# Fitting a Minibinder to the GcrA Cell Cycle Regulator

The surface covered by the binder consisted of two helical stretches of the target and their adjoining loops, where leucine and phenylalanine lay among histidine, lysine and arginine. The target was the GcrA cell cycle regulator from Syntrophobacteraceae, and the binder was a 72-residue helical miniprotein.

Target sequence: MTFEQLMEKLDALEARCPKLGHQVSFGYCRRENGNLPCSRTPACWQHRFHAEAVLRRLLTPEEWDAAFSKAPKPRVDSLLEAIEAAKTRRSASP

Starting binder sequence: SFAMRLMRVYRLFLSGRMSFNRFHREALRIVAQAKRARGMSDGEKLEIAELATAIEVLGEEEARRRGLPIKQ

All structures and binding outcomes described here were predicted by computation, not measured. Each variant was made from the working design, the best binder up to that point, and compared with it. Edited residues always belong to the binder.

## Variant 1: Glu50 to Leu

Glu50, in helix 3, had no assignable contacts, because the starting binder could not be placed reliably on the target. With Glu50 to Leu, predicted binding went down. The variant's placement was also uncertain, so contacts could not explain the cost of trading a charge for a hydrocarbon.

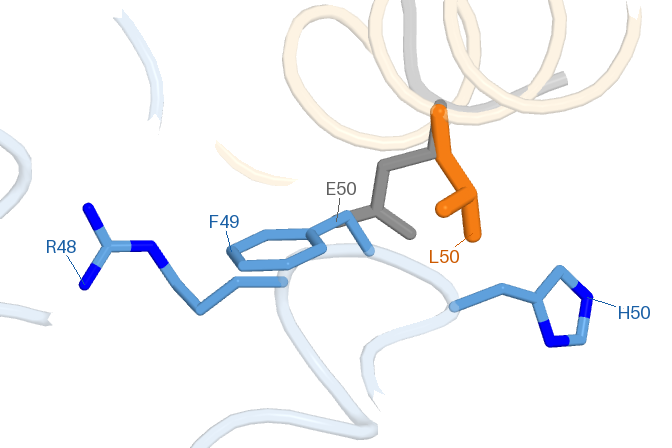
Glu50 to Leu is overlaid near target Arg48, Phe49 and His50, with the old side chain gray, the new one orange and target residues blue. Here and below, any dashes link polar atoms that lie close in one sampled model; the description keeps to bonds found in a majority of the models.

## Variant 2: Glu50 to Val

Glu50 to Val put a smaller, beta-branched side chain at the same unmapped position. The modelled interaction was weakened. No clear binding mode emerged, although valine's low helix propensity may have contributed.

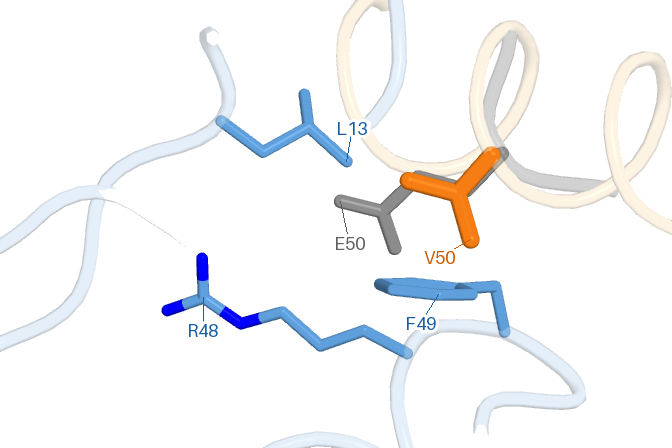
Glu50 to Val is overlaid near target Leu13, Arg48 and Phe49.

## Variant 3: Thr53 to Asn

Thr53 to Asn exchanged a helix 3 hydroxyl, with no known partner, for an amide. Predicted binding was impaired. The complex remained too uncertain to suggest why.

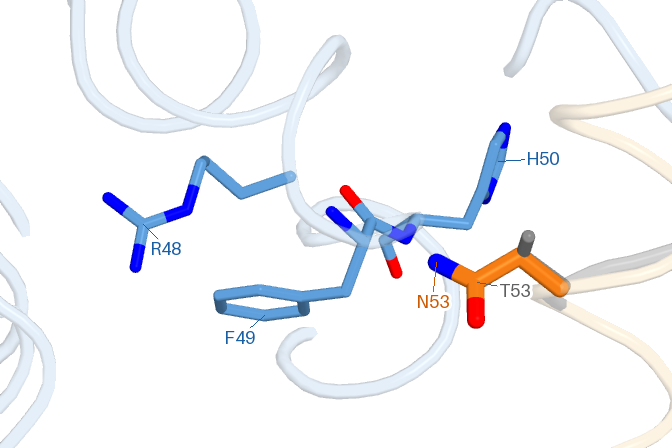
Thr53 to Asn is overlaid near target Arg48, Phe49 and His50.

## Variant 4: Edits in helix 3 and the tail

Ala49 to Thr, Glu56 to Gln and Glu61 to Gln altered helix 3, and Gln72 to Ser altered the tail. None of the old residues had established contacts. Against the working design, the computed hold was looser. The loss of negative charge may have mattered, but no dependable pose supported that inference.

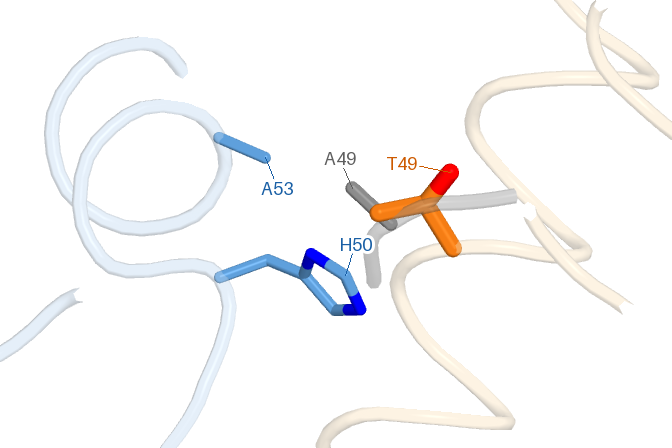
Ala49 to Thr is shown with target His50 and Ala53.

## Variant 5: Ala52 to Met

Ala52 to Met placed a long, flexible side chain at another unmapped helix 3 position. Predicted association was disfavored relative to the working design. Methionine had no trustworthy contacts to account for this.

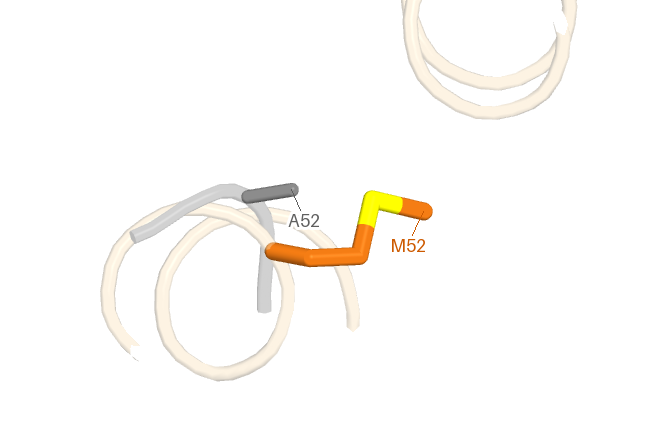
Ala52 to Met is overlaid, with no target residue close enough to draw.

## Variant 6: Thr53 to Gln

Thr53, still without a known partner, became Gln, a longer amide than Asn. Predicted binding went down, and the pose stayed unresolved. The results with both amides suggested that threonine's compact shape suited this position better.

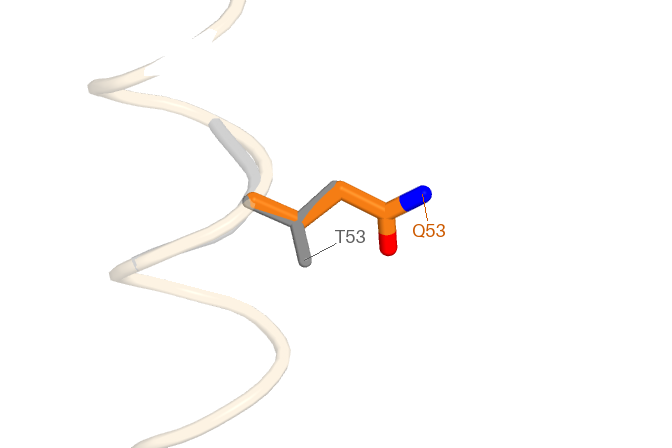
Thr53 to Gln is overlaid, with no target residue within drawing range.

## Variant 7: Edits along helix 3

Leu46 to Gly, Ala54 to Thr, Val57 to Met and Glu60 to Asp replaced residues whose contacts were undefined. The modelled interaction was weakened, again without a settled pose. Glycine may have destabilized the helix, but its effect was not isolated.

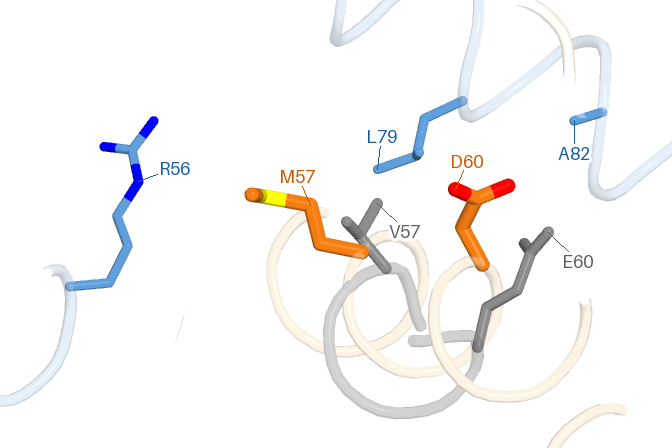
Val57 to Met and Glu60 to Asp are overlaid near target Arg56, Leu79 and Ala82.

## Variant 8: Edits in helices 2 and 3

Leu28 to Pro in helix 2 accompanied Ala49 to Leu, Leu58 to Ile and Glu60 to Gln in helix 3, all at unmapped positions. Predicted binding was impaired, and no interface could be assigned. Proline lacks the backbone NH that a helix uses for hydrogen bonding, making it one possible cause.

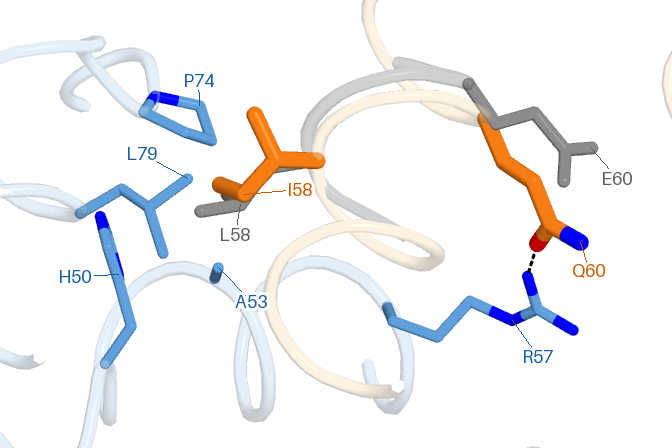
Leu58 to Ile and Glu60 to Gln are overlaid near target His50, Ala53, Arg57, Pro74 and Leu79.

## Variant 9: Leu28 to Asp

Leu28 to Asp replaced a nonpolar helix 2 side chain, with no assigned partner, by a short carboxylate. The predicted hold was far firmer, and this variant became the working design.

The binder now adopted a defined pose, with Asp28 hydrogen bonded to target His50 and helix 3 lying against the target. Leucine's side chain cannot form such a bond, so a polar partner for the histidine probably helped to fix the binder's orientation.

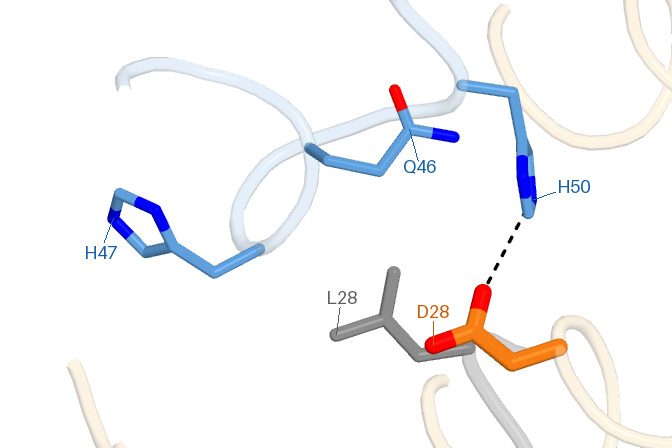
Leu28 to Asp is shown with target Gln46, His47 and His50.

## Variant 10: Glu50 to Leu, alongside Asp28

Glu50 now rested against target Arg57 and formed a salt bridge with it. For the binder carrying Glu50 to Leu, predicted association was strongly disfavored. The defined pose was lost, plausibly because leucine offered no polar interaction in place of the charge pair.

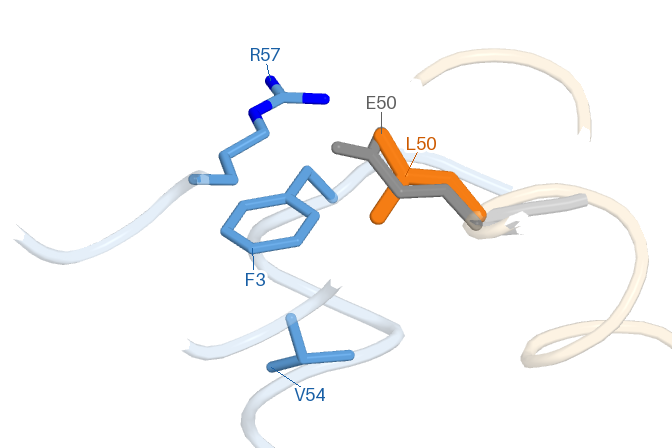
Glu50 to Leu is overlaid near target Phe3, Val54 and Arg57.

## Variant 11: Edits along helix 3

This variant combined Leu46 to Met, Ala49 to His, Glu56 to Val and Glu61 to Asp. Leu46 had packed against target Ala53 and Arg56, and Ala49 against target His50. Glu56 had hydrogen bonded to that histidine, and Glu61 had formed a salt bridge with target Lys9.

Predicted binding fell sharply, and no reliable placement remained. Crowding at position 49 or the shorter reach of Asp61 could have contributed, although the edits were not tested separately.

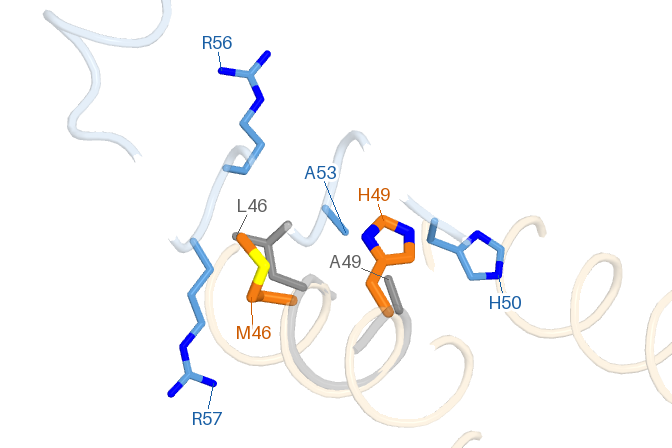
Leu46 to Met and Ala49 to His are overlaid near target His50, Ala53, Arg56 and Arg57.

## Variant 12: Edits in helices 2 and 3

The edits were Val31 to His, Leu46 to Trp, Ala49 to Ser and Glu56 to His. Val31, Ala49 and Glu56 had all touched target His50, while Leu46 had met target Ala53 and Arg56.

The modelled interaction was greatly weakened, and the pose became indeterminate. Together, the bulky rings and altered polarity may have spoiled the fit around target His50.

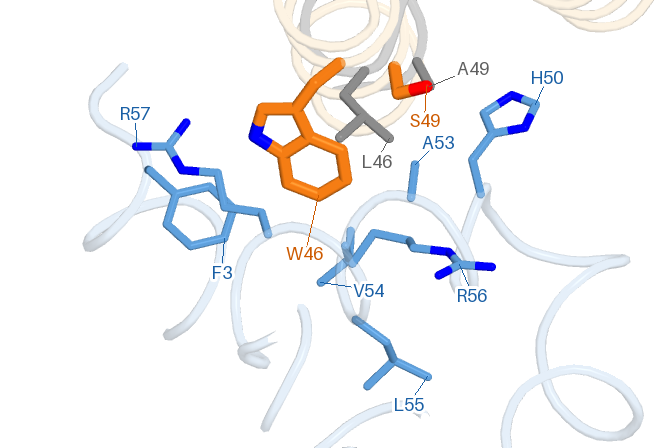
Leu46 to Trp and Ala49 to Ser are overlaid near target His50, Ala53, Val54 and Arg56.

## Variant 13: Edits in helices 1 and 3

Arg11 to Glu accompanied Glu50 to Leu, Ala54 to Lys and Glu56 to Ile. Arg11, in helix 1, had no persistent target contact, whereas Glu50, Ala54 and Glu56 had engaged target Arg57, Leu6 and His50, respectively.

Predicted binding was severely impaired, leaving no dependable pose. Leu50 had already been costly alone, and a charged lysine facing nonpolar target Leu6 may have added to the penalty.

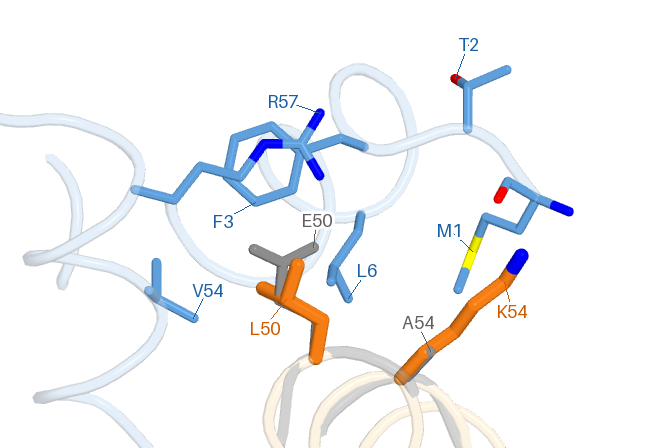
Glu50 to Leu and Ala54 to Lys are overlaid near target Phe3, Leu6, Val54 and Arg57.

## Variant 14: Edits in all three helices

The edits were Phe2 to His in helix 1, Asp28 to Tyr and Arg36 to Ala in helix 2, and Glu56 to Ile in helix 3. Asp28 and Glu56 had hydrogen bonded to target His50, while Phe2 and Arg36 had no lasting target contacts. The computed hold was far firmer, and all four edits entered the working design.

Tyr28 hydrogen bonded to the backbone of target Gln46 and Phe49 and packed against both, as well as target His50. Ile56 only grazed target Arg48 and His50, and His2 and Ala36 stayed out of steady contact. Binder His24 stopped packing against target Arg48, and binder Thr53 lost its hydrogen bond to the target His50 backbone. Tyrosine's broad ring and polar tip may have outweighed these losses, but this variant alone could not assign credit.

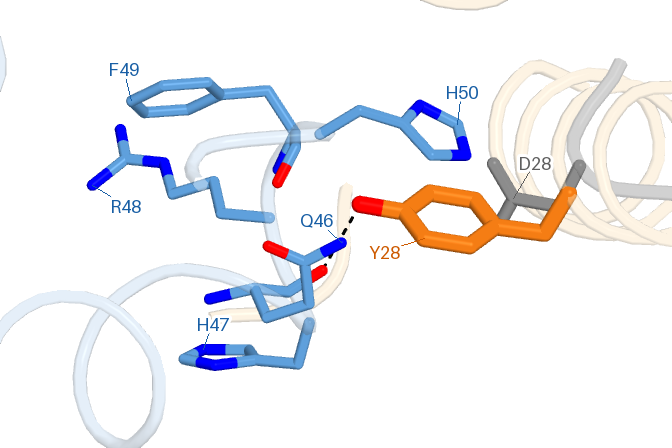
Asp28 to Tyr is shown with target Gln46, His47, Arg48, Phe49 and His50.

## Variant 15: Tyr28 to Asn

Tyr28 to Asn removed the ring that lay against target Gln46, Phe49 and His50. Predicted association was strongly disfavored relative to the working design.

Asn28 hydrogen bonded to target His50, and binder Thr53 regained its backbone bond there, but binder His24 lost its bond to the target His47 backbone. This single edit isolated the importance of Tyr28. A small polar residue apparently could not match its combination of packing and reach to the target backbone.

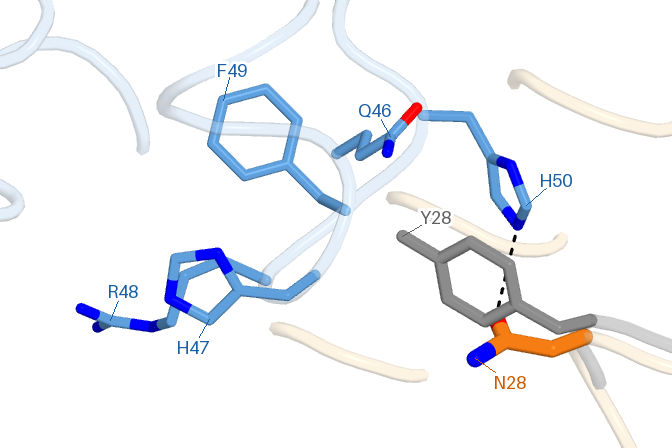
Tyr28 to Asn is shown with target Gln46, His47, Arg48, Phe49 and His50.

## Variant 16: Edits in helices 2 and 3

This variant combined His24 to Asn, Val31 to Ser, Leu46 to Glu and Glu61 to Arg. His24 had bonded to the backbone of target His47 and Arg48. Val31 had touched target His50, Leu46 had met target Ala53 and Arg56, and Glu61 had paired with target Lys9.

Predicted binding dropped steeply, and the binder could no longer be placed with confidence. Lost nonpolar packing and repulsion between Arg61 and target Lys9 were plausible but inseparable causes.

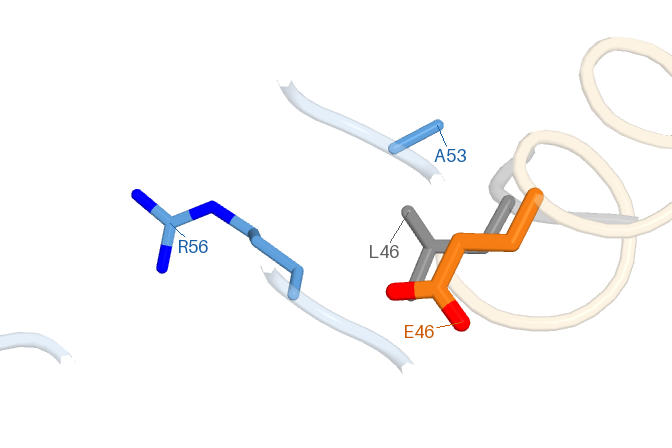
Leu46 to Glu is shown with target Ala53 and Arg56.

## Variant 17: Glu50 to Trp

Glu50 to Trp replaced the salt bridge partner of target Arg57 with a large aromatic residue. The modelled interaction was roughly preserved, and the working design kept Glu50.

Trp50 packed against target Ala53 and Arg57 and hydrogen bonded to that alanine's backbone, while binder Thr53 gained contact with target Val54. These interactions probably offset the lost charge pair. Leucine lacks tryptophan's broad ring and side-chain NH, which may explain its poorer results, although it was tested in different backgrounds.

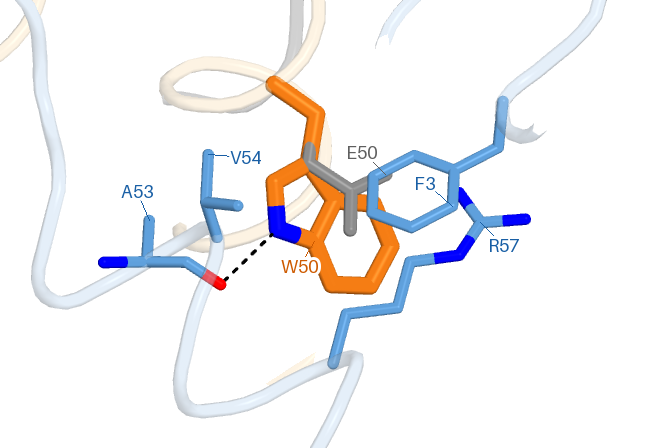
Glu50 to Trp is shown with target Phe3, Ala53, Val54 and Arg57.

## What the target wants from a binder

The best design was variant 14, predicted to bind far better than the start. Its net edits were Phe2 to His, Leu28 to Tyr, Arg36 to Ala and Glu56 to Ile.

Final binder sequence: SHAMRLMRVYRLFLSGRMSFNRFHREAYRIVAQAKAARGMSDGEKLEIAELATAIIVLGEEEARRRGLPIKQ

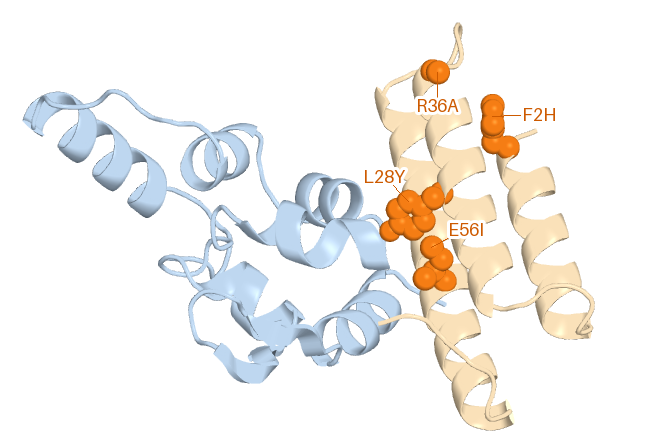
The final complex is shown with the target pale blue, the binder pale orange and side chains differing from the start as orange spheres.

On binder helix 2, the predictions favored a hydrogen-bonding aromatic at position 28, facing the target segment from Gln46 to His50. Beside it, polar His24 bonded to the target backbone, and nonpolar Val31 packed against target His50.

On helix 3, the favored design placed small Ala49 against target His50 and nonpolar Leu46 against target Ala53 and Arg56. Compact or nonpolar side chains at Thr53, Ala54, Val57 and Leu58 covered the patch formed by target Met1, Leu6, Leu10 and Phe49. Acidic Glu50, Glu60 and Glu61 paired with target Arg57, Arg48 and Lys9, respectively, and tryptophan was tolerated at position 50. Most of these assignments rested on modelled contacts rather than isolated edits.

The predictions argued against Leu or Asn at binder position 28 and Leu at 50. In the uncertainly placed starting binder, they also disfavored Val50, Met52 and amides at 53. More tentatively, the combined edits warned against helix breakers, crowding around target His50, and positive charge facing target Leu6 or Lys9.